Side-chain replacements in a minibinder designed against flagellar FliJ

Target, the bacterial flagellar protein FliJ: MAYHFKLDTVLMLRRNLEEVAQQKLAKELLVLDAHSRRLAEVKKAREDLIAEFEQKKKAPMNPAFFSFYMNSISRREQEIEGVLQLIANQQKAVAKARHELAERVKGKKVMEKAKERDYQKYQHEELRKEQNEADEQMVLRFGRQDNG

Starting design, a 73-residue minibinder: GLGEQRRALRVIEGYAKEAEALGKAGDKATAIAILNAMIKIGMPIKAGVEDEDLKEQYQELLDYMADLLIELN

Predicted structure:
């Protein structure tokens, strides 16, 4: 007889919840990575502007160009501060998703252990039935020969 | 749509309450069959819900039905 776990529907639900939590965590990590790459880009842009400004300061500078560099560097610094805030918020989102995944893994493992114990009980019962059938066949074989 | 998802939640909730009542009245086999069916129906609907409050309501109902199945078995 084929094995059937009475709570397979509950296990199916717990596995689905784990899969959803895994997908959520992966999504949050991708967003964090995108912010990290943006931060590196803005930092590089700021560094390039500063280097160019330092080079141009070695000679007399048009006041309009001085203002351009000062405003451009300030704008990049403001962007860096904004991206750092996005990263901090996203790190909180990742931590939340990681905690939720851990909880879903625990819930699934409880049911997996319950199913494993139930399966071992089923296997023990099937072995007992096979032994009883073998014993019965021996008795019937002896009885048929004695009658014959 | 959101309206259909809200109506489906109420329908599943009604069946869960009926299954609970049947289990208490001694018809565990029917209660188990209803609960298994409702979980299998509710899971994909929840997956398609974008409204976070409604998604949480679906999760709470699914957890409630799973608890009933554990108790009945």
């Amino acid at each position: 007889m084929a094995y059937h776990f009475k709570l397979d529907t509950v296990l199916m639900l717990r596995r689905n919840l784990e899969e959803v939590a895994q997908q959520k965590l992966a999504k949050e990590l991708l967003v964090l990575d995108a912010h990290s790459r943006r931060l590196a880009e803005v930092k590089k842009a700021r560094e390039d502007l500063i280097a160019e400004f330092e080079q141009k300061k070695k000679a007399p500078m048009n006041p309009a160009f001085f203002s351009f560099y000062m405003n451009s560097i300030s704008r990049r610094e403001q962007e860096i501060e904004g991206v750092l805030q996005l990263i901090a918020n996203q790190q909180k989102a990742v931590a939340k998703a990681r905690h939720e995944l851990a909880e879903r893994v625990k819930g699934k493992k409880v049911m997996e252990k319950a199913k494993e114990r139930d399966y071992q009980k089923y296997q023990h019962e099937e072995l007992r039935k096979e032994q009883n059938e073998a014993d019965e066949q021996m008795v019937l074989r002896f009885g048929r020969q004695d009658n014959g | 749509g959101l309206g259909e998802q809200r109506r489906a939640l109420r329908v599943i909730e009604g069946y869960a309450k009926e299954a609970e009542a049947l289990g208490k009245a001694g018809d565990k086999a029917t209660a188990i069959a209803i609960l298994n069916a409702m979980i299998k129906i509710g899971m994909p609907i929840k997956a398609g819900v974008e409204d976070e409050d409604l998604k949480e309501q679906y999760q709470e109902l699914l957890d409630y039905m799973a608890d009933l199945l554990i108790e009945l078995n």

The site is a mostly helical stretch near the N terminus of FliJ. From helix 2 of the starting binder, Asn36 hydrogen-bonds to target Thr9, Ile39 rests against the same threonine, Lys40 meets target Met12, and Met43 spans target Met12, Leu13 and Asn16. From binder helix 3, Gln59 lies against target Leu17 and Leu62 against target Leu13, while Ala66, Leu69 and Ile70 gather around target Val10. The binder's terminal Asn73 contacts target loop residues Lys6 and Leu7. All structures and binding effects described here are computed predictions, not measurements.

Variant 1, p.Ala33Arg, is expected to enhance affinity and becomes the current lead. Position 33 lies in binder helix 2, where neither alanine nor arginine keeps a steady contact with FliJ. Elsewhere, binder Lys40 loses its packing against target Met12, so the contacts do not explain the gain.

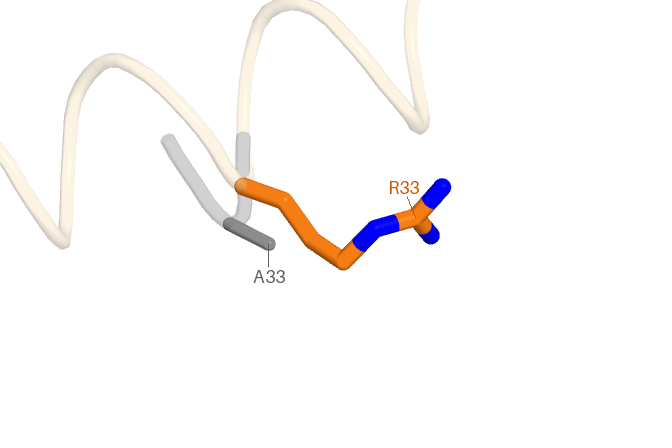
Close-up of p.Ala33Arg, with the old side chain in gray and the new one in orange; target residues, blue in close-ups, are too distant to be drawn. Throughout, dashed lines are the polar contacts of just the one model drawn; some don't hold up in repeat predictions, and the text doesn't count them.

Variant 2, p.Asn36Met + p.Gln59Glu + p.Ile70Tyr, is predicted to be deleterious and is set aside. In binder helix 2, Met36 gives up the hydrogen bond to target Thr9 and only grazes target Lys6 and Thr9. In helix 3, Glu59 sits more firmly on target Leu17 and forms a salt bridge with target Lys24, while Tyr70 keeps target Met111 but exchanges target Val10 for Val110. Binder Lys46 gains a hydrogen bond to target Asn16, and binder Asp63 gains a salt bridge with target Arg14 and contact with target Leu17, but binder Met43 releases target Met12 and Asn16. The new polar contacts apparently fail to repay these losses, although no single replacement can be blamed.

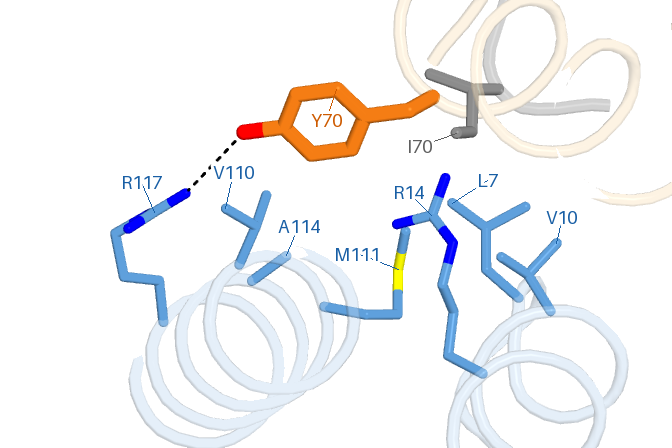
Close-up of p.Ile70Tyr with target residues including Leu7, Val10, Val110 and Met111.

For variant 3, p.Pro44Arg, the predicted effect is neutral, and the current lead stands. Neither residue at this helix 2 position engages the target, although binder Lys40 regains its contact with target Met12. Removing a proline often stabilizes a helix, but no advantage is evident here.

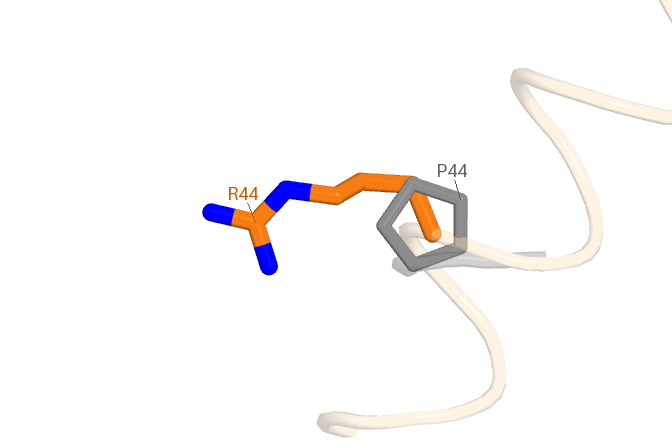
Close-up of p.Pro44Arg, with no target residue near enough to be drawn.

Variant 4, p.Thr30Ser, is expected to leave affinity about the same and is not retained. The replacement removes a methyl group in helix 2 while keeping the hydroxyl. Neither side chain has a lasting contact with FliJ, which probably explains the tolerance.

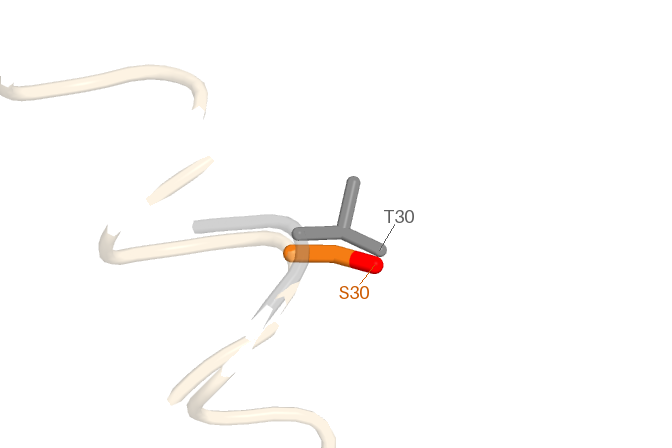
Close-up of p.Thr30Ser, with no target residue within drawing distance.

Variant 5 carries p.Leu62Thr, which is expected to reduce affinity and is dropped. Leu62 in binder helix 3 packs against target Leu13, whereas the shorter, more polar threonine hardly reaches it. Binder Lys40 again recovers its contact with target Met12, without offsetting the loss. The likely cause is poorer burial of the target leucine, perhaps compounded by threonine's lower preference for helices.

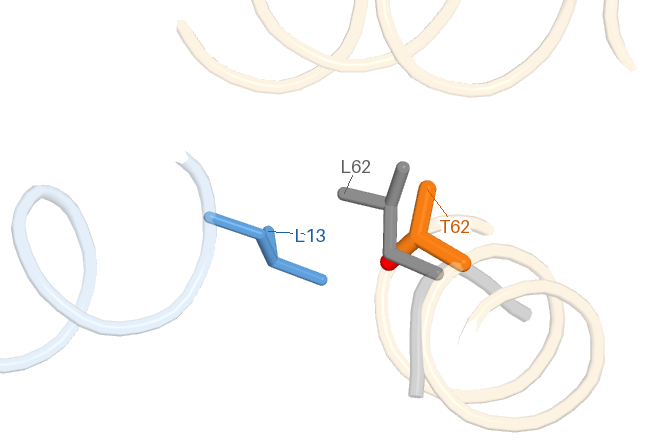
Close-up of p.Leu62Thr beside target Leu13.

Variant 6, p.Arg33Ala + p.Lys46Leu + p.Leu72Ala, is predicted to be beneficial, and all three replacements enter the current lead. Binder position 33, now back to its original alanine, and position 72 in helix 3 have no steady target contact before or after. In helix 2, Lys46 only brushes target Leu17, and Leu46 lightly touches both target Asn16 and Leu17. The clearer gains lie elsewhere: binder Ile39 now packs against target Leu13, and binder Glu52 forms a salt bridge with target Lys24. The helices may seat better as a whole, but the contributions of the three replacements cannot be separated.

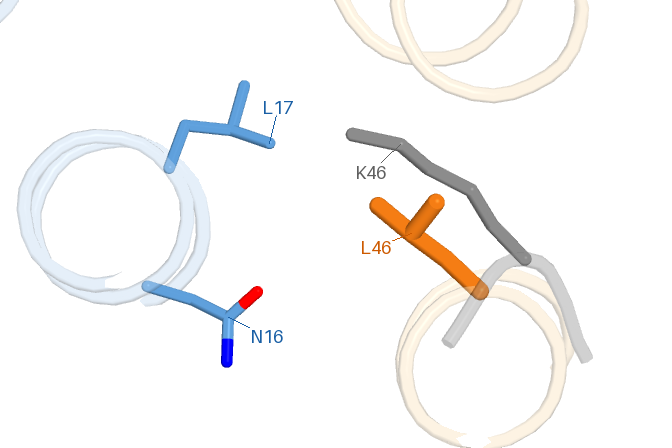
Close-up of p.Lys46Leu with target Asn16 and Leu17.

With variant 7, p.Lys40Phe + p.Leu46Phe + p.Glu52Asp, a large reduction in affinity is expected, and the current lead is kept. In the lead, Lys40 of helix 2 skims target Thr9 and Met12, Leu46 skims target Asn16 and Leu17, and Glu52 of helix 3 pairs with target Lys24. The variant cannot be placed reliably on FliJ, so its contacts are unknown. Two rigid aromatic rings may crowd the helix 2 face, and aspartate, though still acidic, may be too short to maintain the salt bridge.

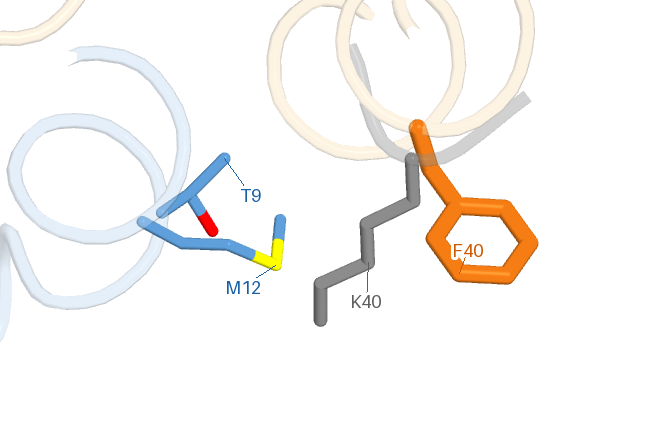
Close-up of p.Lys40Phe with target Thr9 and Met12.

Variant 8, p.Asn36Ser + p.Glu52Leu + p.Leu62Arg, is predicted to be strongly deleterious and is discarded. The original side chains supply, respectively, the hydrogen bond to target Thr9, the salt bridge with target Lys24 and packing against target Leu13. No dependable bound arrangement emerges. Serine has less reach than asparagine, leucine cannot form a salt bridge, and arginine would bring a charge against a hydrophobic patch; any of these could contribute.

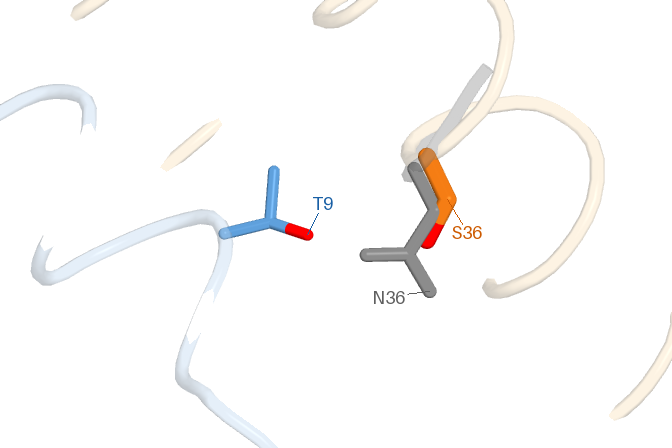
Close-up of p.Asn36Ser near target Thr9, with the variant superimposed on the earlier design's pose.

Little change in affinity is predicted for variant 9, p.Ala21Ile + p.Ala29Glu + p.Gln59Glu, which is not adopted. Binder positions 21 in helix 1 and 29 in helix 2 remain out of steady contact with FliJ. At binder position 59, glutamine's packing against target Leu17 gives way to glancing contacts with target Leu17, Val20 and Arg104. Glutamate thus seems tolerable here, but the salt bridge it makes in variant 2 does not recur.

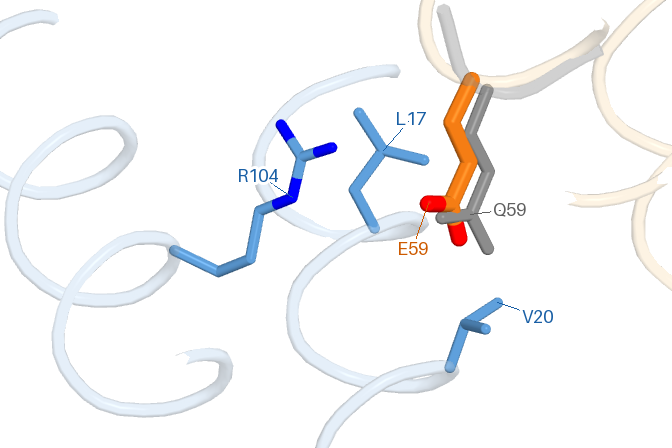
Close-up of p.Gln59Glu with target Leu17, Val20 and Arg104.

Variant 10, p.Ile39Leu + p.Lys40Ser + p.Leu62Val, is expected to reduce affinity sharply, leaving the current lead in place. In the lead, Ile39 lies against target Thr9 and Leu13, Lys40 lightly meets target Thr9 and Met12, and Leu62 covers target Leu13 from helix 3. The variant's placement is too uncertain to assign contacts. Although two of the replacements look conservative, both reshape the packing around target Leu13, suggesting that hydrophobicity alone is insufficient. Valine, like threonine in variant 5, is short and beta-branched.

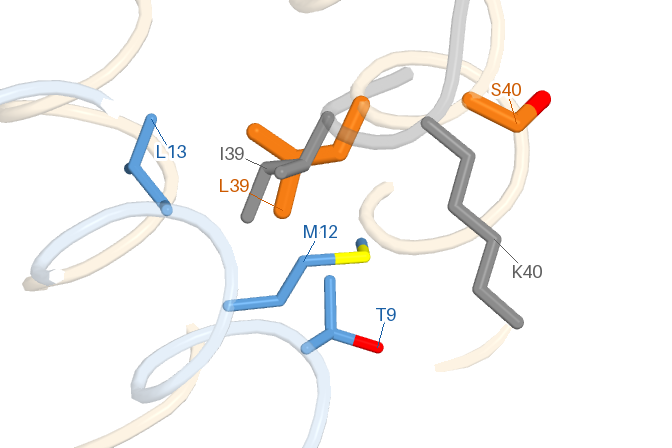
Close-up of p.Ile39Leu + p.Lys40Ser with target Thr9, Met12 and Leu13, the variant overlaid on the earlier design's pose.

Variant 11 combines p.Glu52Ser + p.Gln59Glu + p.Ala66Pro; the prediction is strongly deleterious, and none is kept. All three lie in binder helix 3, where the original residues contact target Lys24, Leu17 and Val10, respectively. Modelling yields no trustworthy complex. Serine removes the charge needed for the salt bridge, and proline, lacking a backbone amide hydrogen, could distort the helix where it approaches target Val10. Glu59 is a less likely cause, given its apparent tolerance in variant 9.

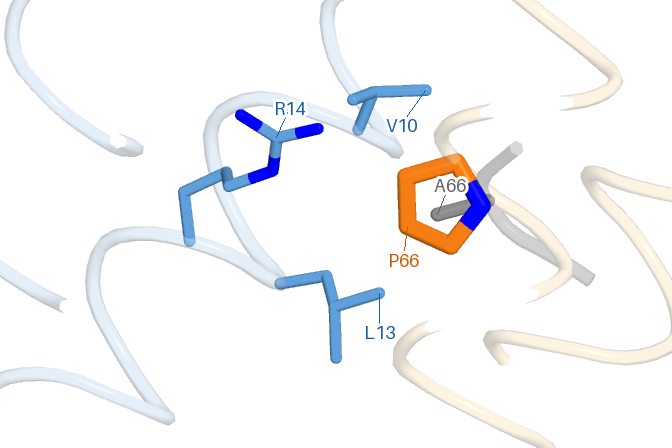
Close-up of p.Ala66Pro with target Val10, Leu13 and Arg14.

Variant 12, p.Lys40Met + p.Ala66Ile + p.Leu69Lys, is expected to reduce affinity greatly and is rejected. In the current lead, Lys40 has only marginal contact with target Thr9 and Met12, whereas Ala66 fits against target Val10 and Leu69 against target Thr9 and Val10. No binding mode can be assigned with confidence. Isoleucine may overfill the space that alanine occupies, and Lys69 would put a charged group near the target valine.

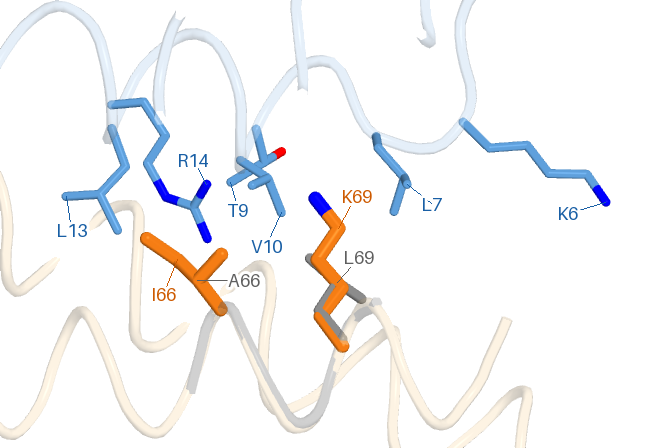
Close-up of p.Ala66Ile + p.Leu69Lys, laid onto the earlier design's pose, with target residues including Thr9, Val10 and Leu13.

Variant 13, p.Glu18Leu + p.Leu46Met + p.Glu56Gln, is expected to enhance affinity and takes over as the current lead. Where binder Leu46 only grazes target Asn16 and Leu17, Met46 packs against target Val20. Its longer, flexible side chain plausibly extends the hydrophobic interface along the FliJ helix. Binder positions 18 in helix 1 and 56 in helix 3 have no steady target contact in either form, but both lose a negative charge and may act indirectly, so the gain cannot be assigned to methionine alone.

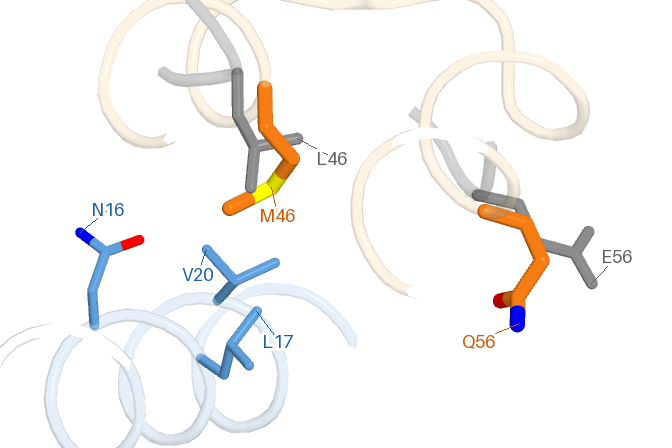
Close-up of p.Leu46Met + p.Glu56Gln with target Asn16, Leu17 and Val20.

Variant 14, p.Ile39Tyr + p.Lys55Glu + p.Asp67Tyr, is predicted to be highly deleterious and is not carried forward. In the current lead, Ile39 packs against target Thr9 and Leu13, while Lys55 and Asp67 of helix 3 just reach target Val20 and Arg14, respectively. The variant has no well-defined position on FliJ. Tyrosine may be too bulky at position 39, and the other replacements reverse one charge and remove another at the edge of the interface.

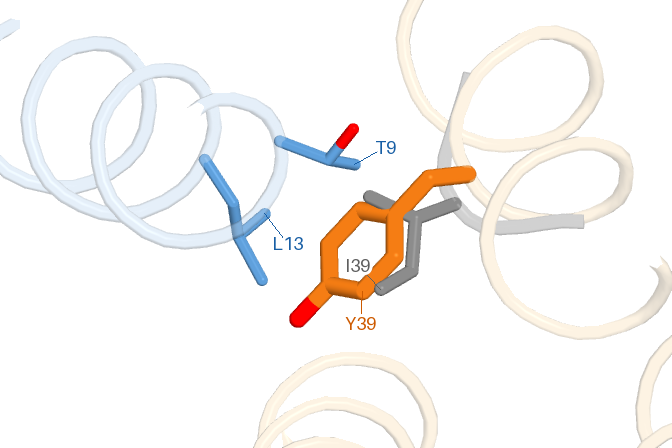
Close-up of p.Ile39Tyr with target Thr9 and Leu13, the variant superimposed on the earlier design's pose.

Variant 15, p.Ala29Glu, is predicted to be neutral, so the current lead is unchanged. Neither alanine nor glutamate at this helix 2 position makes a persistent target contact. As in variant 9, the added charge seems easily accommodated away from the interface.

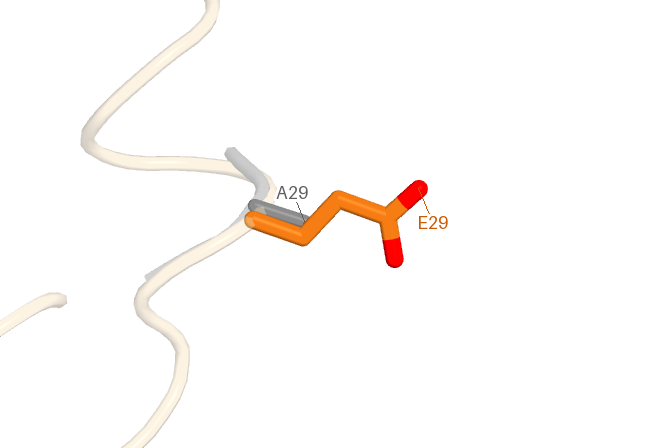
Close-up of p.Ala29Glu, with no target residue close enough to appear.

For variant 16, p.Met43Glu + p.Gln59Tyr + p.Ile70Phe, affinity is expected to be much reduced, and the replacements are dropped. In the current lead, Met43 spans target Met12, Leu13 and Asn16, Gln59 rests on target Leu17, and Ile70 fits among target Leu7, Val10 and Met111. The modelled complex is too uncertain to reveal new contacts. Glutamate would place a charge on a largely nonpolar patch, and the two aromatic rings may fit poorly along helix 3.

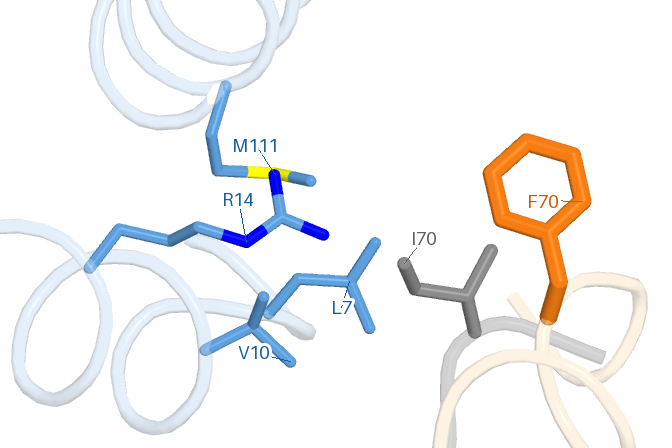
Close-up of p.Ile70Phe, laid onto the earlier design's pose, with target Leu7, Val10, Arg14 and Met111.

The best design overall is variant 13, which differs from the start by p.Glu18Leu + p.Lys46Met + p.Glu56Gln + p.Leu72Ala. It is predicted to be far better than the starting design, and its interface is modelled with confidence.

Final sequence: GLGEQRRALRVIEGYAKLAEALGKAGDKATAIAILNAMIKIGMPIMAGVEDEDLKQQYQELLDYMADLLIEAN

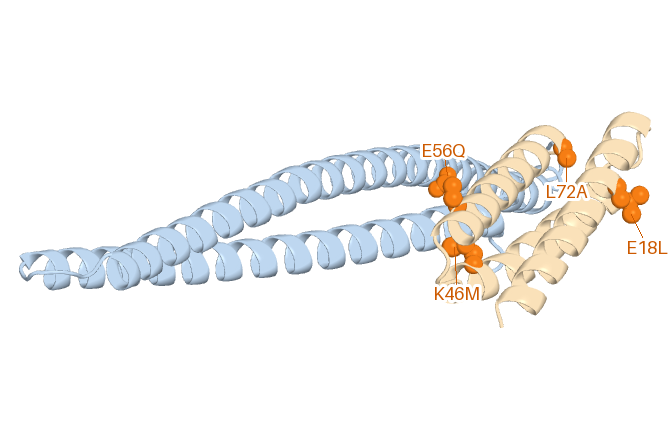
The whole final complex, with the target in pale blue, the binder in pale orange and the side chains that differ from the start as orange spheres.

Against FliJ, the predictions favor two binder helices that closely cover the hydrophobic stripe formed by target Val10, Leu13, Leu17 and Val20. Binder Ile39, Met43 and Leu62 surround target Leu13, and the clearest single-replacement evidence supports leucine over a short, polar residue at position 62. Around target Val10, the favored arrangement is a small residue at binder position 66 beside aliphatic Leu69 and Ile70. A flexible nonpolar side chain at binder position 46 reaches target Val20, although its benefit is seen only alongside other replacements.

At the margins, the favored design has binder Asn36 hydrogen-bonded to target Thr9, and binder Glu52 and Asp63 paired with target Lys24 and Arg104, respectively. Binder position 59 appears to accept glutamine or glutamate, and the replacements tried at positions 29, 30 and 44 make little difference. The predictions disfavor combinations that put charges at binder positions 43, 62 or 69, add aromatic bulk to the contact face, place proline or a larger side chain at position 66, or remove the polar partners of target Thr9 and Lys24. Because these replacements come in groups, each of those individual cautions remains an inference.